# Fitting a nanobody to a Rap1a/Tai family immunity protein

How can a binder cover a surface where hydrocarbon side chains lie beside charged ones? Burying nonpolar groups is generally favorable, but taking water away from a charge is costly unless a polar partner replaces it. This site, formed by helices and loops of a Rap1a/Tai family immunity protein from Enterobacteriaceae, presents both kinds of chemistry.

Target sequence: MGRLILAALLSSITFSTCALTTGNDLYEHGKAYNSIFKQNQEANAISGTEAGMYSGYIMAVNDLAPFCLPEGVKMGQVYDVVFNYLDVHPEVRQKPAITLIAKAVHKAWPCK

Starting nanobody: QVQLVESGGGVVQPGRSLRLSCAASGFTFSDNDMGWYRQAPGKQRELVASIDFVALYRYYADSVKGRFTISRDNSKNTMYLQMNSLKPEDTAVYYCAKLADSGPMDAADVWGQGTQVTVSS

This is the structural model for those sequences.
């Protein structure tokens, strides 16, 4: 009994290691980020990790495909723009997170 | 007046290579995700590869992984498909597609006319 249950759980874990981060994953990370930094909830190991993944993933996209941010734009605004995009577009959340980040920021601040 | 024009198709022997090009006009190419579809005789059109507008994410169908490479040059408004180690089952009409911003994953909203690729001895 326990070996079969454990094997099924391990199979689920192995399937998830083949998947890229999606908008669904990023949205959950963004909720953790907002909980801590906008709503002042106390972080724990899980929510702190998810919040770090949110901001870290967005900054990694900027490193690889730099955003065209106007002077004076704060990174907190970038994080808000990405979250709002995910929040109001649930129908695209299955898409790769890196693509959705780039689209959200590009829609807010197009490159010229 | 969105237009997608494919080129580079032809008849080749198995194991050889072809490079397809898709010249785009009538829209801001650098703002749009792009893809290659193919349709073999008697089969439904299938997504072969896609590339996002910043070229950070690429998708490949399992049947072409490791053999095909999608790329784009936003300064030339052009997308490419490098097809190596071609097999007879790659024989199809290949279509360039502009992918939709919203809706189902990899949905296309504009198609090219297609270019024939035939792999036979």
């Amino acid at each position: 009994m326990g070996r079969l249950i454990l094997a099924a759980l391990l199979s689920s874990i192995t399937f998830s290691t083949c998947a890229l981060t999606t908008g669904n994953d990023l949205y959950e990370h963004g909720k953790a980020y907002n909980s801590i930094f906008k709503q002042n909830q106390e972080a724990n190991a899980i929510s702190g990790t998810e919040a770090g993944m949110y901001s870290g993933y967005i900054m990694a996209v900027n490193d690889l495909a730099p955003f065209c941010l106007p002077e004076g734009v704060k990174m907190g605004q970038v994080y808000d723009v990405v979250f709002n995009y995910l929040d109001v577009h649930p129908e695209v959340r299955q898409k790769p997170a890196i693509t959705l980040i780039a689209k959200a920021v590009h829609k807010a601040w197009p490159c010229k | 007046q969105v237009q997608l024009v494919e080129s580079g198709g032809g008849v080749v022997q198995p194991g050889r290579s072809l490079r397809l090009s898709c010249a785009a006009s009538g829209f801001t190419f650098s703002d749009n995700d792009m893809g290659w579809y193919r349709q073999a005789p008697g089969k439904q059109r299938e997504l072969v590869a896609s590339i996002d507008f910043v070229a950070l994410y690429r998708y490949y169908a399992d049947s072409v992984k490791g053999r095909f490479t999608i790329s784009r040059d936003n300064s030339k408004n052009t997308m490419y498909l490098q097809m190596n180690s071609l097999k007879p089952e790659d024989t199809a009409v290949y279509y360039c597609a502009k992918l939709a911003d919203s809706g189902p994953m990899d949905a296309a909203d504009v198609w090219g006319q297609g270019t024939q690729v035939t792999v036979s001895s």

All structures and all verdicts on binding here are computed, not measured. Each variant is made from and compared with the template, the best design so far. Residues are numbered sequentially along each chain, not by an antibody scheme. All substitutions are in the binder's recognition loops, CDR1, CDR2 and CDR3.

## 1. L56→Y and S102→R

What happens with a tyrosine in CDR2 and an arginine in CDR3?

Result: The pair is predicted to diminish binding. In the template, L56 rests against the target's nonpolar L64, A65 and I98, while S102 only grazes its E91, V92 and K95. Tyrosine may be too bulky for that patch, but the variant cannot be placed reliably, and neither substitution is isolated.

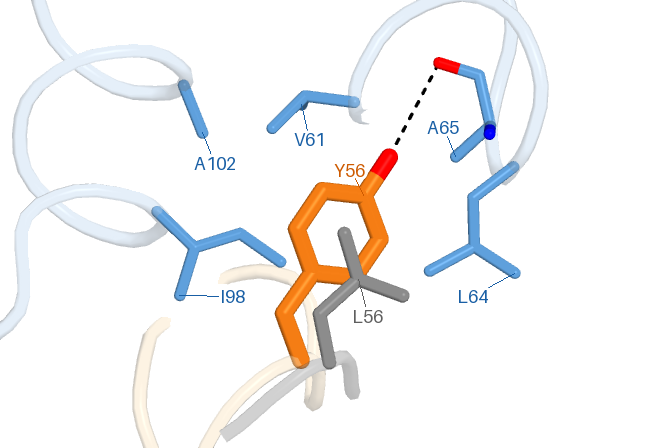
L56→Y near target V61, L64, A65, I98 and A102, with the old side chain gray, the new one orange and target residues blue. Dashes in these pictures mark polar contacts in a single prediction; some don't hold up in repeat predictions, and the text doesn't count them.

## 2. D52→I

How does isoleucine compare with aspartate at this CDR2 position?

Result: Predicted binding is far weaker. The binder's D52 lies against target T99 and forms a hydrogen bond with it. An isoleucine side chain cannot make such a bond, and its branching may also fit poorly, although there is no dependable model of the variant to check.

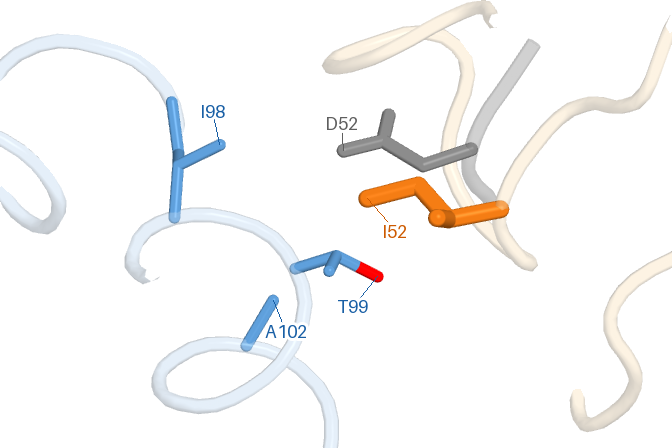
D52→I beside target I98, T99 and A102.

## 3. D31→Q and D33→Y

What follows when two CDR1 aspartates become larger, neutral residues?

Result: The variant ranks far worse. D31 touches and hydrogen-bonds to target H106, and D33 forms a salt bridge, a pairing of opposite charges, with target K103. The new contacts are uncertain, but tyrosine cannot supply that bridge. Lost charge is a plausible cause, with each substitution's share unknown.

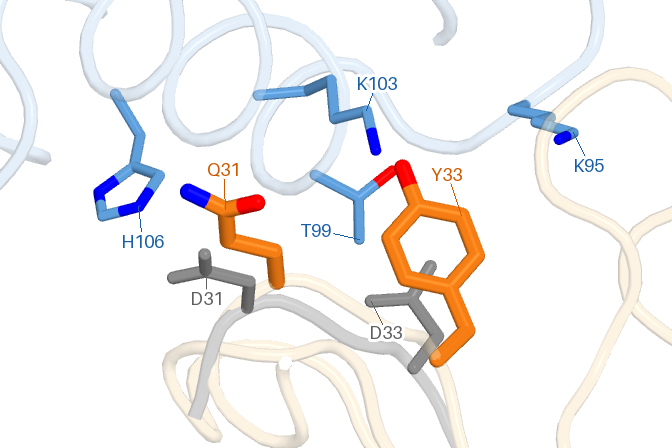
D31→Q and D33→Y with target K95, T99, K103 and H106.

## 4. L56→W

What does tryptophan do in place of this CDR2 leucine?

Result: Predicted affinity is lower. No clear binding arrangement emerges to compare with leucine's fit against target L64, A65 and I98. Since tryptophan is also largely hydrophobic, size or shape is the likelier problem, consistent with the tyrosine in variant 1.

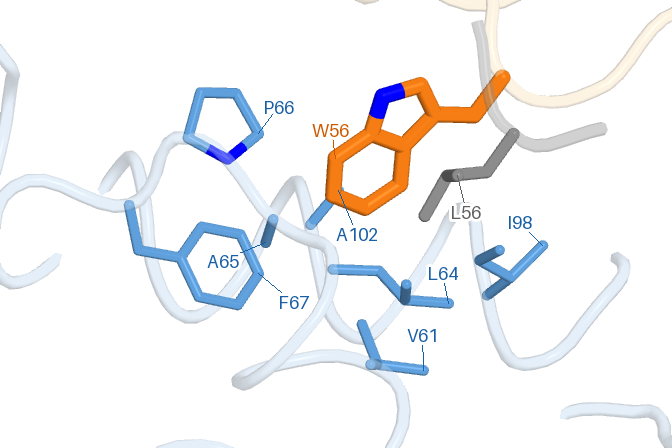
L56→W among target V61, L64, A65, F67 and I98.

## 5. D52→E and S102→G

How does the design fare with a longer acid in CDR2 and a glycine in CDR3?

Result: The combination is predicted to be severely damaging. Glutamate keeps the charge but carries it one carbon farther out, which could spoil the hydrogen bond to target T99. Glycine removes a side chain that hardly meets the target, yet may loosen CDR3. The modelled complex is too uncertain to separate these possibilities.

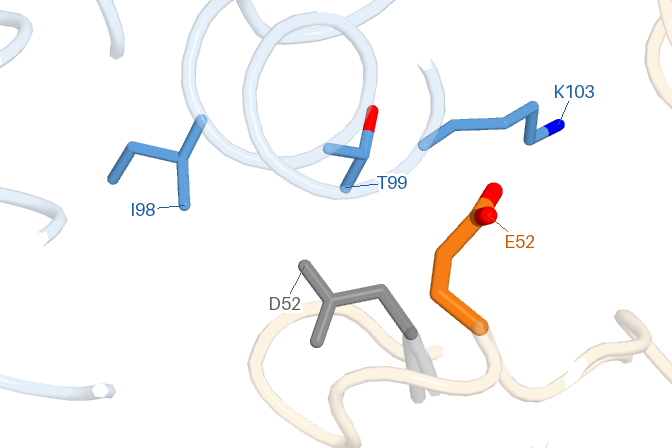
D52→E near target I98, T99 and K103.

## 6. D52→N and L99→P

What is the effect of an amide at position 52 together with a proline in CDR3?

Result: Predicted affinity is much lower. Asparagine resembles aspartate in size but offers target T99 a neutral partner. The binder's L99 has no lasting target contact, though proline could reshape its loop. Either might be responsible, and the variant's placement is unresolved. Every variant lacking D52 has ranked far worse, and the starting design remains the template.

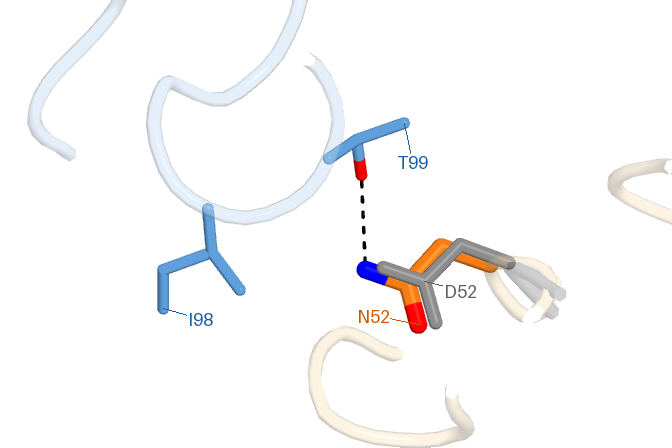
D52→N beside target I98 and T99.

## 7. S102→F

What happens when this small CDR3 serine becomes phenylalanine?

Result: The substitution is predicted to boost binding. Where serine merely brushes target E91, V92 and K95, phenylalanine settles against target Y85 and H89, whose rings offer suitable packing surfaces. Next door, the binder's D101 gains packing with target K103 and a salt bridge to target K107, so the ring may also help position the loop. This variant becomes the template.

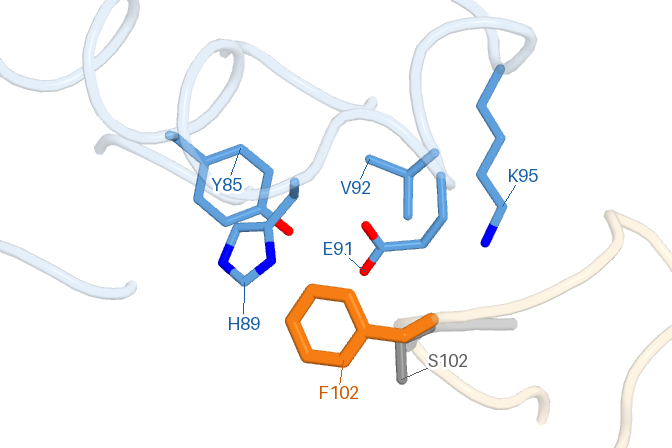
S102→F with target Y85, H89, E91, V92 and K95.

## 8. D33→N

How does the new template respond to asparagine at position 33 of CDR1?

Result: Predicted binding is weaker. The salt bridge from D33 to target K103 gives way to glancing contacts with target T99 and K103. Because the two side chains are nearly the same size, the comparison points to charge as the useful property.

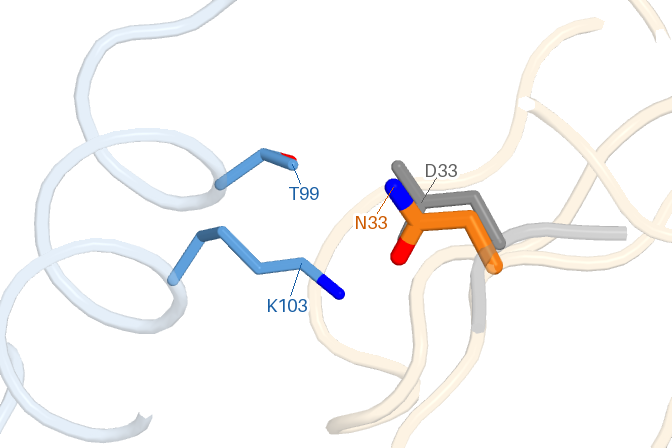
D33→N near target T99 and K103.

## 9. D31→N

What does the same exchange do at position 31 of CDR1?

Result: The variant ranks worse. Local contacts do not explain this: like D31, N31 lies against and hydrogen-bonds to target H106, and it keeps the backbone hydrogen bond to target K103. Elsewhere, the binder's D101 loses its salt bridge to target K107. Reduced attraction to this lysine-rich surface may contribute.

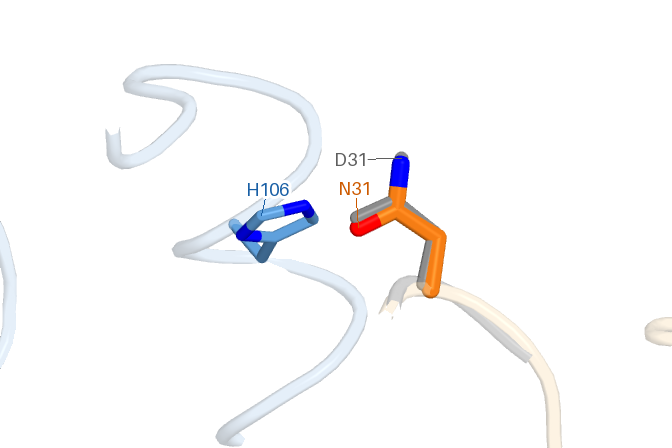
D31→N beside target H106.

## 10. F102→S and M105→F

What if serine returns to position 102 and phenylalanine appears farther along CDR3?

Result: The pair is predicted to be damaging. Packing against target Y85 and H89 disappears, and the binder's D101 gives up the contacts it gained in variant 7. F105 only skims target Q94, much as M105 skims target K95 in the template. The ring's value apparently depends on where it sits.

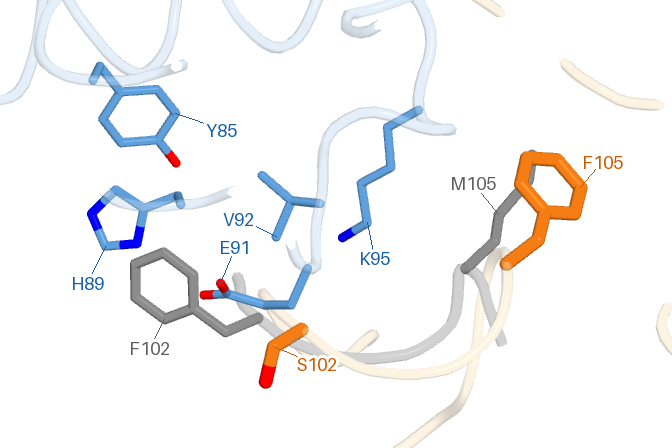
F102→S and M105→F with target Y85, H89, E91, V92 and K95.

## 11. F53→L and V54→W

What comes of shrinking one CDR2 side chain while enlarging its neighbor?

Result: Together they are predicted to be advantageous. L53 keeps phenylalanine's contacts with target A102, K103 and H106. W54 retains valine's contacts with target A65 and A102, extends to F67, V105 and H106, and hydrogen-bonds to that histidine. Tryptophan's broad ring system and NH group seem well suited to a nonpolar patch with a polar edge.

Nearby, the binder's Y57 gains contact with target T99, while D52 loses its hydrogen bond to that threonine and L56 loses contact with target L64. The gains apparently outweigh the losses, though this comparison cannot divide the credit. Both substitutions join F102 in the template.

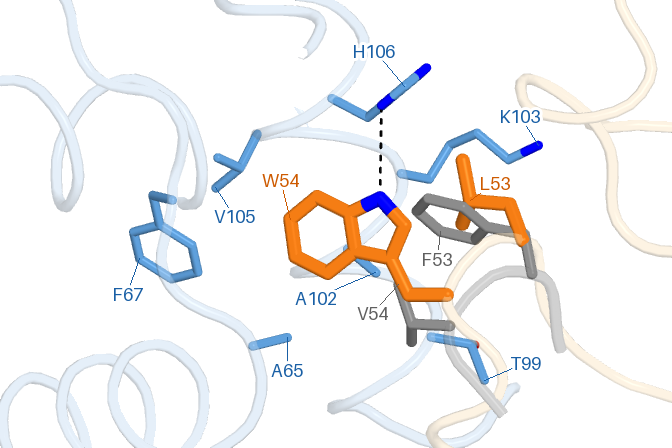
F53→L and V54→W among target A65, F67, A102, K103, V105 and H106.

## 12. F102→G

How does this template fare with no side chain at position 102 of CDR3?

Result: Predicted affinity is lower. F102 now rests on target H89 and V92, whereas glycine makes only faint contact with target V92, K95 and L100. Backbone hydrogen bonds from binder D31 to target K103 and from binder D101 to target K95 also vanish. Lost packing and a more flexible loop could both contribute.

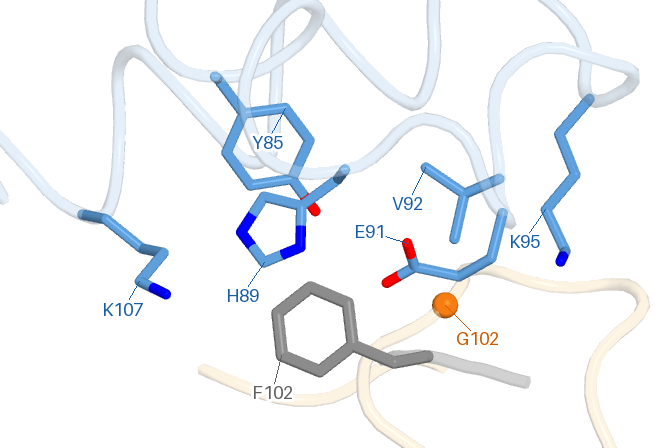
F102→G near target Y85, H89, V92 and K95.

## 13. D33→N

With CDR2 remodelled, what does neutralizing this CDR1 aspartate do?

Result: It is again predicted to diminish binding. D33 still pairs with target K103 in the template, while N33 has no persistent target contact. A new contact between binder Y57 and target I98 evidently does not compensate. The same outcome in two templates strengthens the case for a negative charge here.

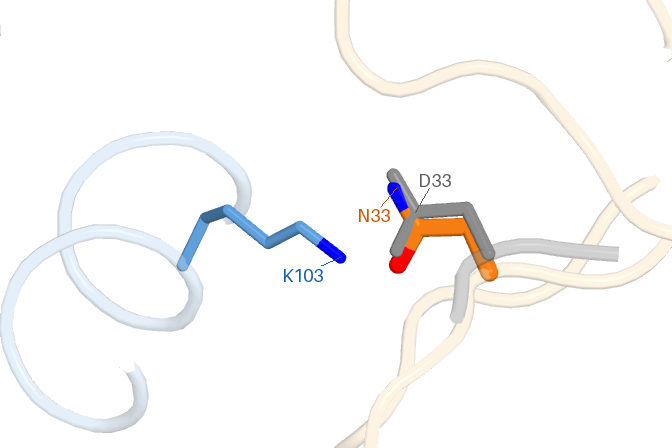
D33→N beside target K103.

## 14. L53→F and F102→G

What happens when phenylalanine returns to CDR2 and leaves CDR3?

Result: Predicted binding is much weaker. The substitutions alter residues that meet target A102, K103 and H106 on one side and H89 and V92 on the other, and no trustworthy arrangement is found for the variant. F102→G alone costs less, suggesting that L53→F adds a penalty.

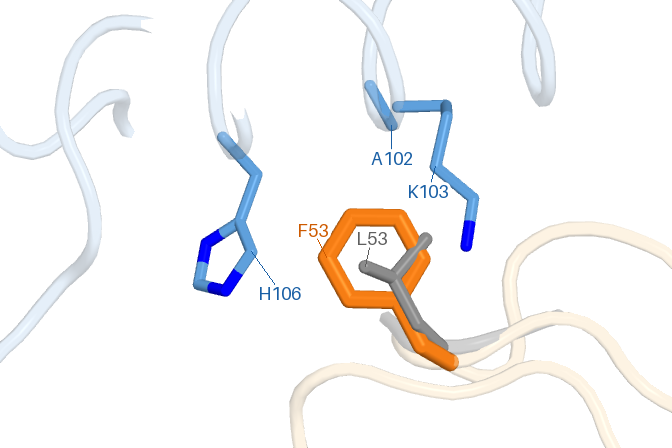
L53→F with target A102, K103 and H106.

## 15. L53→F and G103→Y

How does the same CDR2 substitution fare alongside a tyrosine in CDR3?

Result: This variant ranks far worse than the template. The binder's G103 scarcely reaches target E91, V92 and Q94, and where tyrosine would sit is unclear because the complex is poorly defined. It could restrict the loop, but L53→F might account for the decline by itself.

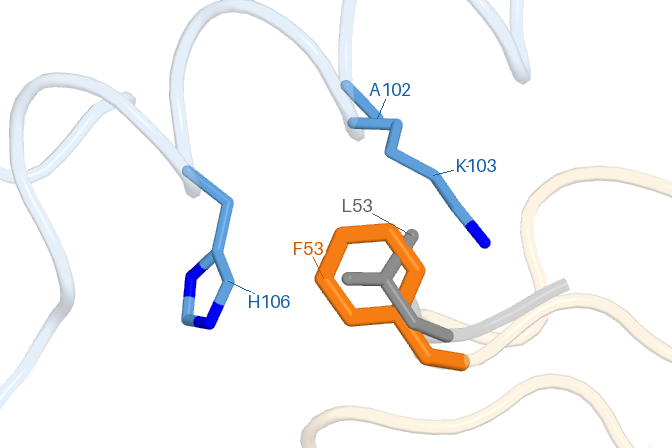
L53→F near target A102, K103 and H106.

## 16. L53→F

What does phenylalanine at position 53 do as the only substitution?

Result: It is predicted to be strongly damaging. F53 touches the same target residues as leucine, A102, K103 and H106. Its neighbor W54, however, loses contact with target F67 and V105, along with its hydrogen bond to H106. Earlier templates accommodate F53 beside valine, so the likely problem is the combination: the larger residue seems to keep tryptophan from seating fully. The template keeps L53.

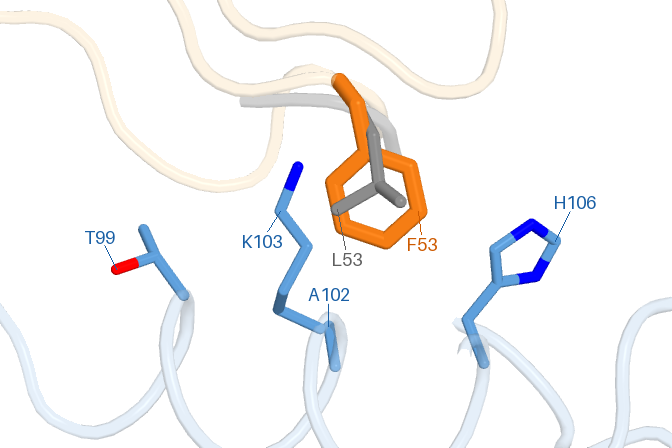
L53→F among target T99, A102, K103 and H106.

## What this target wants from a binder

The best design is variant 11, carrying F53→L, V54→W and S102→F. It ranks far better than the starting nanobody, and its interface is predicted with moderate confidence.

Final sequence: QVQLVESGGGVVQPGRSLRLSCAASGFTFSDNDMGWYRQAPGKQRELVASIDLWALYRYYADSVKGRFTISRDNSKNTMYLQMNSLKPEDTAVYYCAKLADFGPMDAADVWGQGTQVTVSS

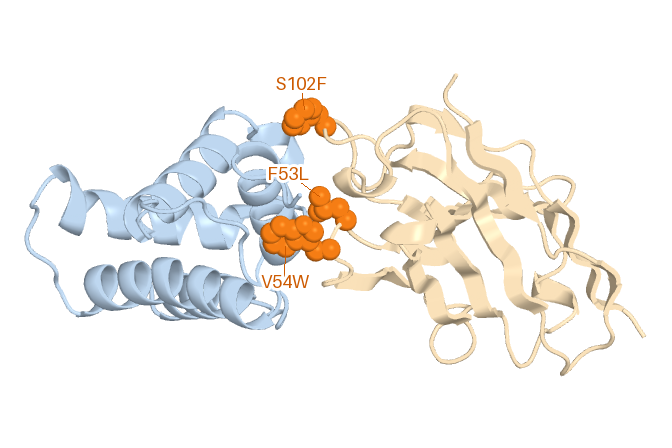
The whole final complex, with the target pale blue, the binder pale orange and the side chains that differ from the start as orange spheres.

The predictions favor aspartates facing the target's basic and polar groups. Binder D33 and D101 form salt bridges with target K103, and D31 hydrogen-bonds to target H106. D52 is also favored beside target T99, although it is varied only in the starting design and its hydrogen bond is absent from the final model.

They also favor aromatic side chains in particular places: F102 against target H89 and V92, and W54 across target A65, F67, A102, V105 and H106, with the smaller leucine beside it at position 53. Leucine suits position 56 too, against target A65 and I98. Binder Y57 and M105 add further packing, but neither they nor D101 are tested individually.

The models argue against neutralizing D31 or D33, replacing D52, putting a large ring at position 56, removing the ring at 102, or placing F53 next to W54. Added bulk appears to help only where the target offers a surface for it and the binder's neighboring residues leave room.